# Substitutions in an antibody Fv against a Hyphomicrobiales core-binding domain protein

The target sequence comes from a Hyphomicrobiales core-binding (CB) domain-containing protein: MNQLATLSIYPAPVLVTAAGERAAYRFLEFFTAQIRNPNTRRAYAEAVGDFCSWMEARGLPSIAAVGSIHIAAYVEELGHTHSAPTVKQRLAAIRMMFN

The starting binder is an antibody Fv: VH: QVQLQQSGADLVRPGASVKLSCTASGFTFIFLLIHWVKQRPEQGLEWIGRILIVLNVAKYAPKFQDKATLTADTSSNTAYLQLSSLTSEDTAVYYCGRIPVSSSWGQGTTLTVSS VL: DIVMTQSQKLMSTSVGDRVSITCKASQIVDDPVAWYQQKPGQSPKPLIYLASNRHTGVPDRFTGSGSGTDFTLTINNVQSDDLADYFCLQAYQEPNTFGAGTKLELK

Predicted starting complex, target first:
């Protein structure tokens, strides 16, 4: 099944919600205060950049609009182009954005 | 809606470097991606790369990895495109923008590389 | 890299006609395909995103269609204001890539 066919139901972009902004600030606080290893910090930044690029391309305007189906679609796509350890690391970074 | 304001036209000599800027305003989401695009009449539009301003993390098209450097200043919400070792092939209009869903594009910066 | 091919470089038409501009990808690219209009001396103007969604303010005579590898921008009831270059873009994977463009002119 073409993974992106399930993404064609995404609505037009919507404004960032307060919940999305709060999640973004929690991630930035974690990123700056908790991730001290420079290699880990770089890997997380790249993962966030790639996920934001993926979201933008598919019309996902904010973190608050992202649901489990969007994360599952992204993880499946990563599995086609990245090693299992890389997929696991990127999923860990994305989970931090929502926790 | 995000507004993007680019720096003015520049005339530079071969071998020099130049740094073009793109300042974002009017946004409500801090994970703002800025894309850079080169336009020449014969080569059309070419994607250079994109940068996530808040984390200052960039990704490049392979053909621009040795030519372009993307940086950001989070305090001013400004993205920068630095082009090094300029040649006549770098003469172009450079756009910053958000793609594909957003309608926000800067006005473009004309760079002329001439001896 | 994914190559986006616009086979028609120049199209001549008349006011009121229907014009279809095509774009073919070198591999399957799902919905992240966009269309842009550009007039001389101006920035590209977004028309269509996700293959078929019109941007706010774009007249409904502009329609996008297609999937997989074959994408089409259709302009119904062409107006003199539609004289411009038209580009497709895929954002399915990085590097993002543009078609070479199709110039629309009026007879």
């Amino acid at each position: 099944m073409n993974q992106l066919a399930t993404l064609s139901i995404y609505p037009a972009p919507v404004l960032v919600t307060a919940a999305g902004e709060r999640a973004a600030y929690r991630f930035l606080e974690f990123f700056t205060a908790q991730i001290r290893n420079p290699n880990t910090r770089r890997a997380y930044a790249e993962a966030v950049g790639d996920f934001c690029s993926w979201m933008e391309a598919r019309g996902l305007p904010s973190i608050a609009a992202v649901g489990s189906i969007h994360i599952a679609a992204y993880v499946e796509e990563l599995g086609h182009t990245h090693s299992a350890p890389t997929v696991k690391q990127r999923l860990a970074a994305i989970r931090m954005m929502f926790n | 809606q995000v507004q993007l304001q680019q720096s003015g036209a520049d005339l530079v000599r071969p071998g020099a470097s130049v740094k073009l800027s793109c300042t974002a305003s009017g946004f409500t989401f801090i994970f703002l991606l800025i894309h850079w695009v080169k336009q020449r009449p014969e080569q059309g539009l070419e994607w250079i790369g994109r940068i996530l301003i808040v984390l200052n993390v960039a990704k490049y098209a392979p053909k621009f990895q040795d030519k372009a450097t993307l940086t950001a200043d989070t305090s001013s919400n400004t993205a920068y495109l630095q082009l090094s070792s300029l040649t006549s092939e770098d003469t172009a209009v450079y756009y910053c923008g958000r793609i594909p869903v957003s309608s926000s594009w800067g006005q473009g910066t004309t760079l002329t590389v001439s001896s | 890299d994914i190559v986006m091919t616009q086979s028609q470089k120049l199209m001549s038409t008349s006011v009121g006609d229907r014009v279809s501009i095509t774009c073919k990808a070198s591999q399957i690219v799902d919905d992240p395909v966009a269309w842009y209009q550009q007039k001389p001396g101006q920035s590209p103007k977004p028309l269509i995103y996700l293959a078929s969604n019109r941007h706010t303010g774009v007249p409904d005579r502009f329609t996008g269609s297609g999937s997989g590898t074959d994408f089409t921008l259709t302009i119904n009831n062409v107006q003199s204001d539609d004289l411009a270059d038209y580009f497709c873009l895929q954002a399915y994977q990085e590097p993002n890539t543009f078609g070479a463009g199709t110039k629309l002119e009026l007879k």

The site is mostly helical. Target A24, L28, V48 and C52 offer a hydrophobic surface, D50 and E56 supply negative charge, and a loop runs from G59 to S62.

Binder residues are marked HC or LC, for heavy or light chain, and numbered sequentially along each chain. Each mutant is compared with the parent, the best design so far. All structures and outcomes here come from computation, and none has been measured.

## HC R50->Y

Can tyrosine stand in for this CDR-H2 arginine?

Result: Predicted binding is weaker. The arginine forms a salt bridge with target D50. Tyrosine instead hydrogen-bonds to the backbone of target G49 and D50 and rests against G49 and S53, while HC L52 loses contact with target C52. The new contacts apparently fail to repay these losses.

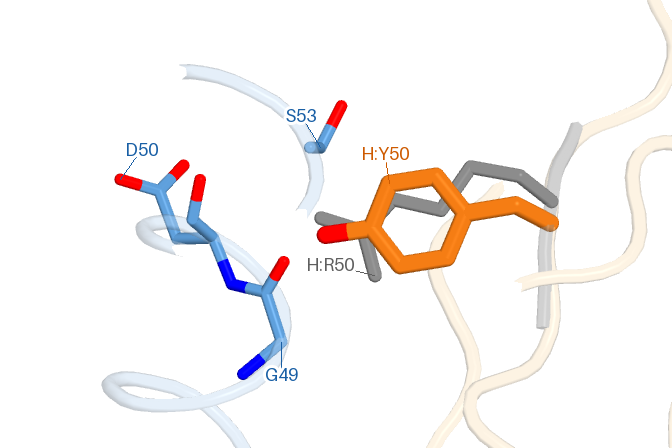
HC R50->Y, with the old side chain in gray, the new one in orange and target G49, D50 and S53 in blue. Each close-up shows one of several predicted models, with close polar atoms joined by dashes; the text counts only contacts that most of the models share.

## HC R50->L

What does leucine do at the same position?

Result: This mutant is far less likely to bind, by the model. Leucine cannot pair with target D50, which may be the cause, but the complex is too uncertain to inspect.

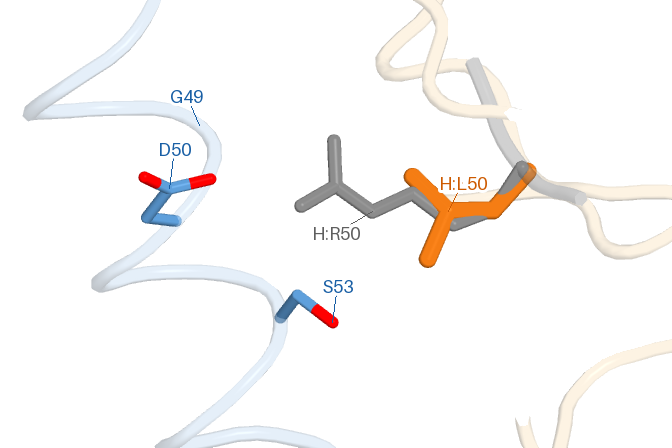
HC R50->L beside target G49, D50 and S53.

## HC L55->A

What happens when this CDR-H2 leucine shrinks to alanine?

Result: The substitution is predicted to be neutral and is not kept. Leucine lies against target F31, A45 and V48, whereas alanine only grazes A45. That hydrophobic packing seems dispensable in this parent.

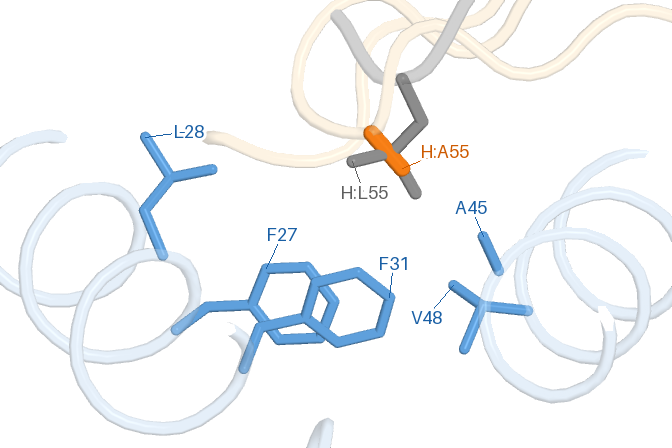
HC L55->A with target F27, L28, F31, A45 and V48.

## HC T28->Q

Does a longer polar side chain matter here in CDR-H1?

Result: Predicted binding is about the same, so the parent stays. Threonine brushes target V16 and E21. With glutamine the binder shifts and the side chain finds no lasting partner, suggesting a peripheral position.

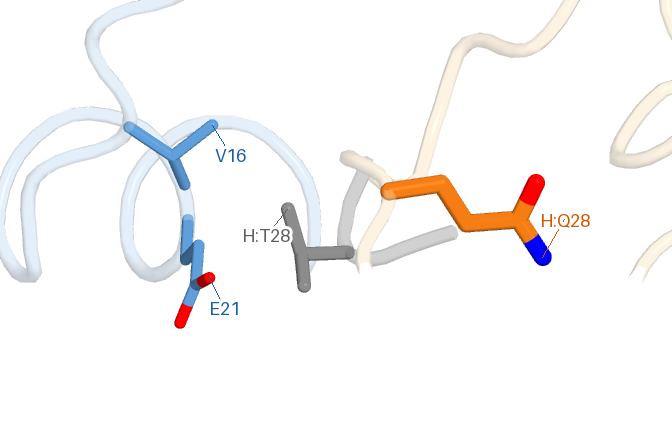
HC T28->Q near target V16 and E21.

## HC R50->K

Is lysine interchangeable with this arginine?

Result: The swap is predicted to be strongly deleterious, and the binder can no longer be placed reliably. Since lysine is also positive, the bridge to target D50 may depend on arginine's reach and its flat, hydrogen-bonding guanidinium group.

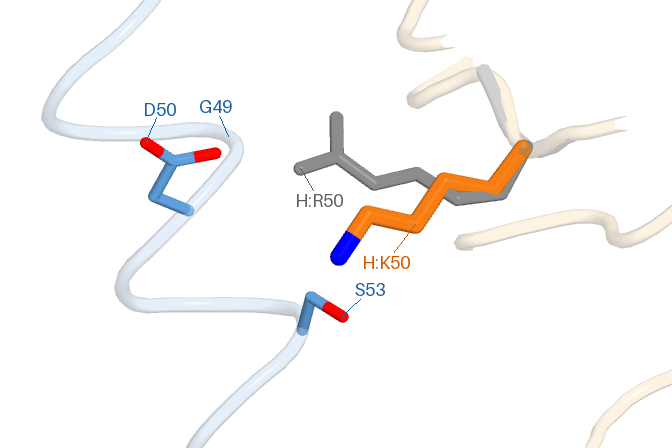
HC R50->K laid onto the parent's pose, with target G49, D50 and S53.

## HC F29->Y

What does adding a hydroxyl to this CDR-H1 ring do?

Result: Predicted binding hardly changes, and phenylalanine stays. The original ring skims target P61 and S62, while tyrosine sits more firmly on S62. Elsewhere, LC D30 comes near target E77, and their like charges may offset any gain.

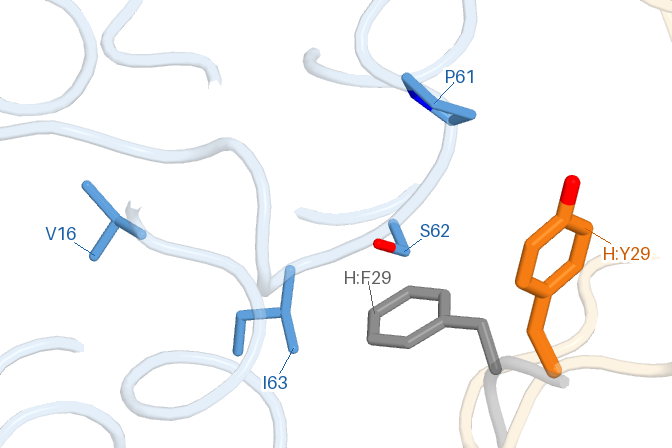
HC F29->Y with target V16, P61, S62 and I63.

## LC Y49->M

How does methionine fare in place of this framework tyrosine?

Result: Predicted binding is much weaker. Tyrosine leans on target P13, and aromatic rings often stack well against proline. Losing that fit could matter, although the mutant gives no dependable structure to check.

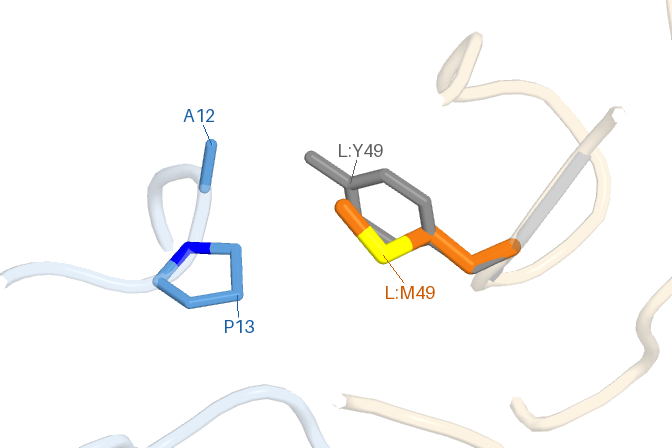
LC Y49->M laid onto the parent's pose, near target A12 and P13.

## HC L52->Y

How does an aromatic ring compare with this CDR-H2 leucine?

Result: The mutant is less likely to bind, by the model. Leucine nestles against target V48 and C52. Tyrosine keeps only C52, and HC F31 loses target A24, so the larger ring probably disturbs the surrounding fit.

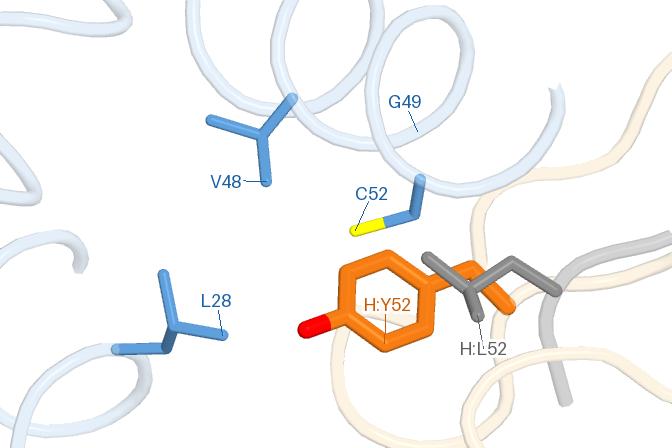
HC L52->Y with target L28, V48, G49 and C52.

## HC L52->M

And what about methionine there?

Result: This substitution is predicted to be neutral, and leucine remains. Methionine covers the same target V48 and C52, as one might expect of a flexible nonpolar side chain of similar size.

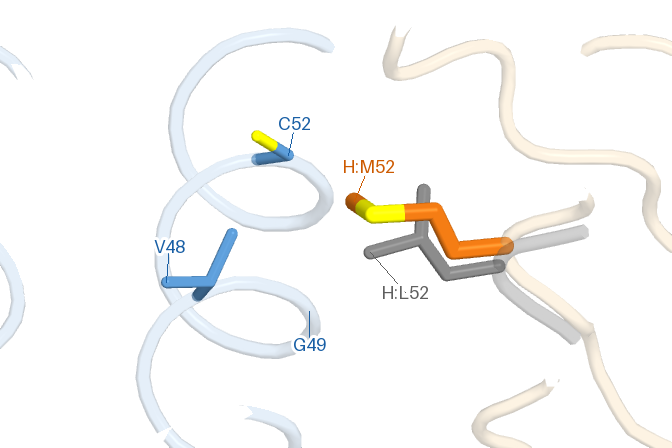
HC L52->M beside target V48, G49 and C52.

## HC I30->L

Does moving a side-chain branch in CDR-H1 make a difference?

Result: Predicted binding is stronger, and this mutant becomes the parent. Isoleucine touches target A24, Y25 and L28. Leucine keeps only Y25, and HC F31 loses target A24, so the contacts do not explain the gain.

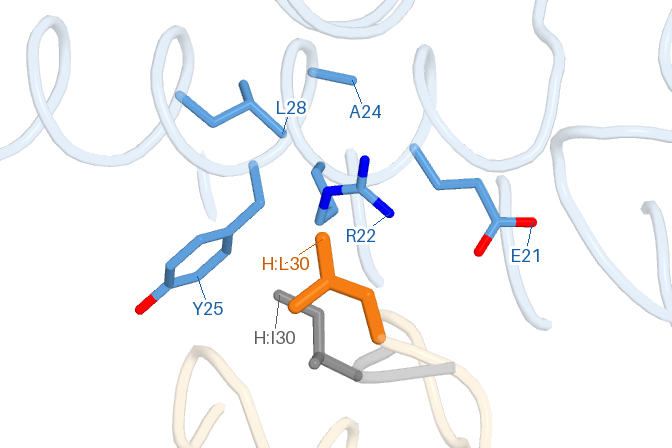
HC I30->L with target E21, R22, A24, Y25 and L28.

## HC L52->D

What follows from giving this position a negative charge?

Result: By the model, binding becomes far less likely. In the current parent, leucine covers target V48, G49 and C52. The mutant has no trustworthy placement, plausibly because burying a carboxylate against that nonpolar patch is costly.

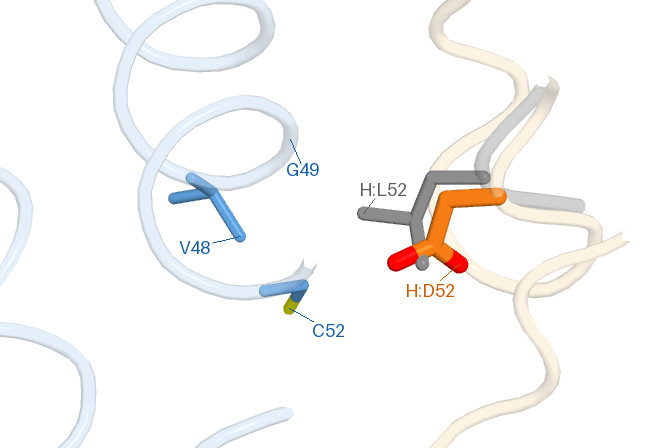
HC L52->D laid onto the parent's pose, with target V48, G49 and C52.

## HC F29->D

How does aspartate fare in place of this CDR-H1 phenylalanine?

Result: The substitution is predicted to be beneficial and joins HC L30 in the parent. Both side chains contact target S62, but the binder shifts. HC L30 and HC F31 now reach target F27, HC L33 gains target C52, and HC F31 leaves target L28. The benefit may come from this repacking more than from the charge itself.

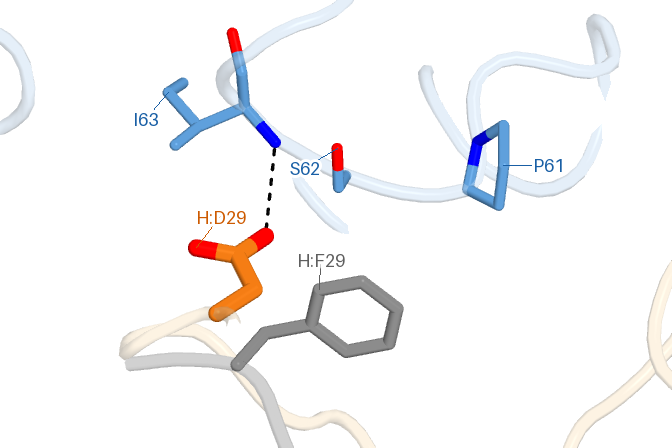
HC F29->D with target P61, S62 and I63, the old binder laid onto the new pose.

## HC L30->P

What happens with proline next door?

Result: Predicted binding is stronger, and proline is carried forward with HC D29. In the shifted parent, leucine meets target A24 and F27, whereas proline sits on A23 and A24. HC F27 also gains target G20, and framework HC T74 gains target L28. Proline restricts the backbone and may hold the loop in a shape that suits this helix.

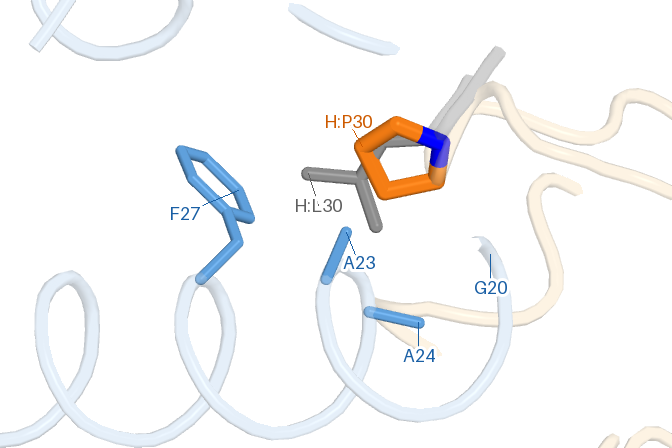
HC L30->P with target G20, A23, A24 and F27.

## HC V101->T

Does polarity matter at this CDR-H3 valine?

Result: The mutant is about as likely to bind, by the model, and is not adopted. Both side chains rest on target G59, so their shared shape may be enough.

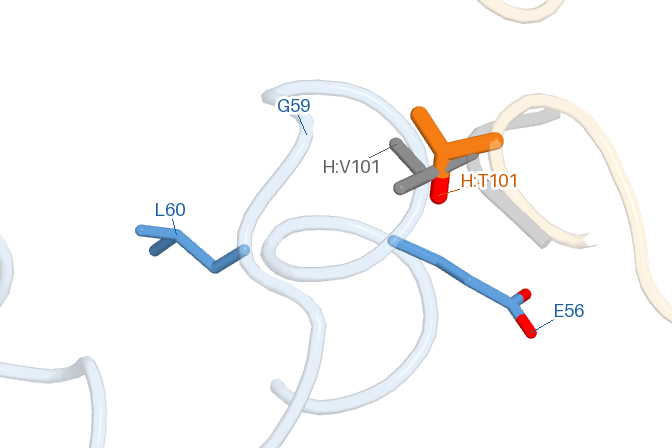
HC V101->T near target E56, G59 and L60.

## HC S102->F

What does a large ring do in place of this CDR-H3 serine?

Result: The change is predicted to be deleterious. Serine has no consistent target partner, while phenylalanine presses on target E56 and P61. One possibility is that the ring crowds E56 or shields its charge from water.

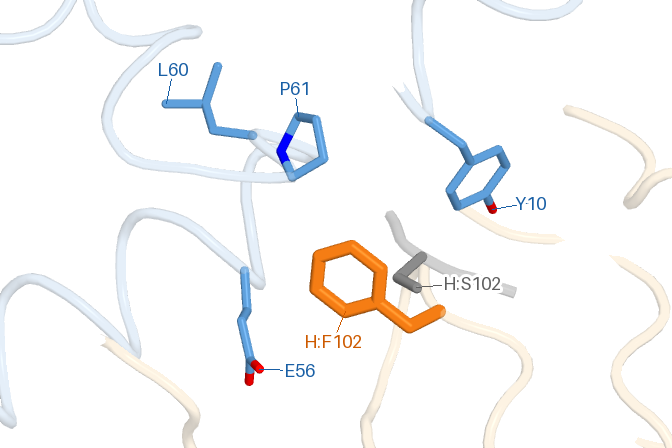
HC S102->F with target Y10, E56, L60 and P61.

## LC P32->L

Can leucine replace this CDR-L1 proline?

Result: Predicted binding is essentially unchanged, and proline stays. Proline contacts target A57 and R58, and leucine only R58, suggesting that this contact with A57 contributes little.

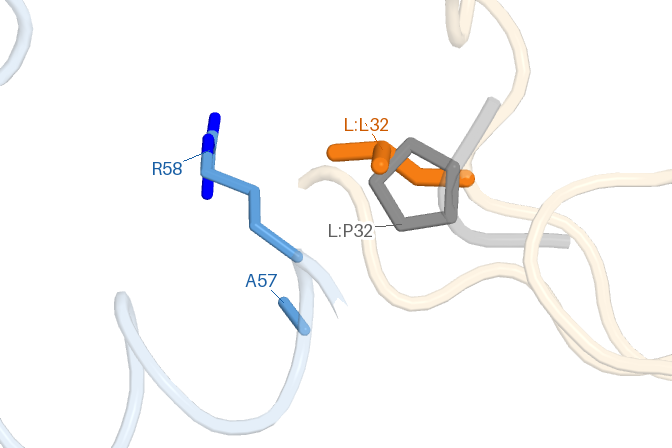
LC P32->L beside target A57 and R58.

## The final design

The best design overall carries HC F29->D + HC I30->P, the latter reached by way of leucine: VH: QVQLQQSGADLVRPGASVKLSCTASGFTDPFLLIHWVKQRPEQGLEWIGRILIVLNVAKYAPKFQDKATLTADTSSNTAYLQLSSLTSEDTAVYYCGRIPVSSSWGQGTTLTVSS VL: DIVMTQSQKLMSTSVGDRVSITCKASQIVDDPVAWYQQKPGQSPKPLIYLASNRHTGVPDRFTGSGSGTDFTLTINNVQSDDLADYFCLQAYQEPNTFGAGTKLELK

Its predicted binding is far stronger than that of the starting design, and its interface is modelled with confidence.

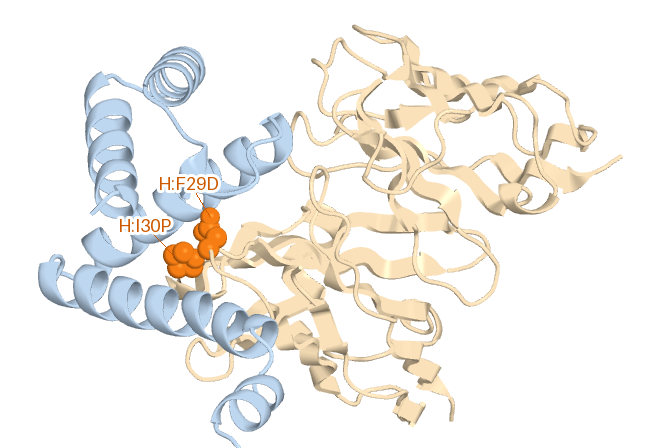
The whole final complex, with the target in pale blue, the binder in pale orange and the side chains of HC F29->D + HC I30->P as orange spheres.

## What this target wants from a binder

The predictions favor hydrophobic packing bordered by partners for the target's acidic residues. In the final model, HC F31 lies against target F27, V48, C52, I63 and M97, HC K59 pairs with target D50, and HC H35 hydrogen-bonds to target E56, though no mutant tests these binder positions.

Among those tested, the predictions favor arginine at HC 50, facing target D50, and a medium-sized nonpolar residue such as leucine or methionine at HC 52. The gains come from CDR-H1: aspartate at HC 29, which ends up hydrogen-bonded to the backbone of target I63, and proline at HC 30, against target A23 and A24. HC 28, HC 55, HC 101 and LC 32 each tolerate the one alternative tried.

The predictions argue against replacing HC R50, even with lysine, and against tyrosine or aspartate at HC 52, phenylalanine at HC 102 and methionine in place of LC Y49.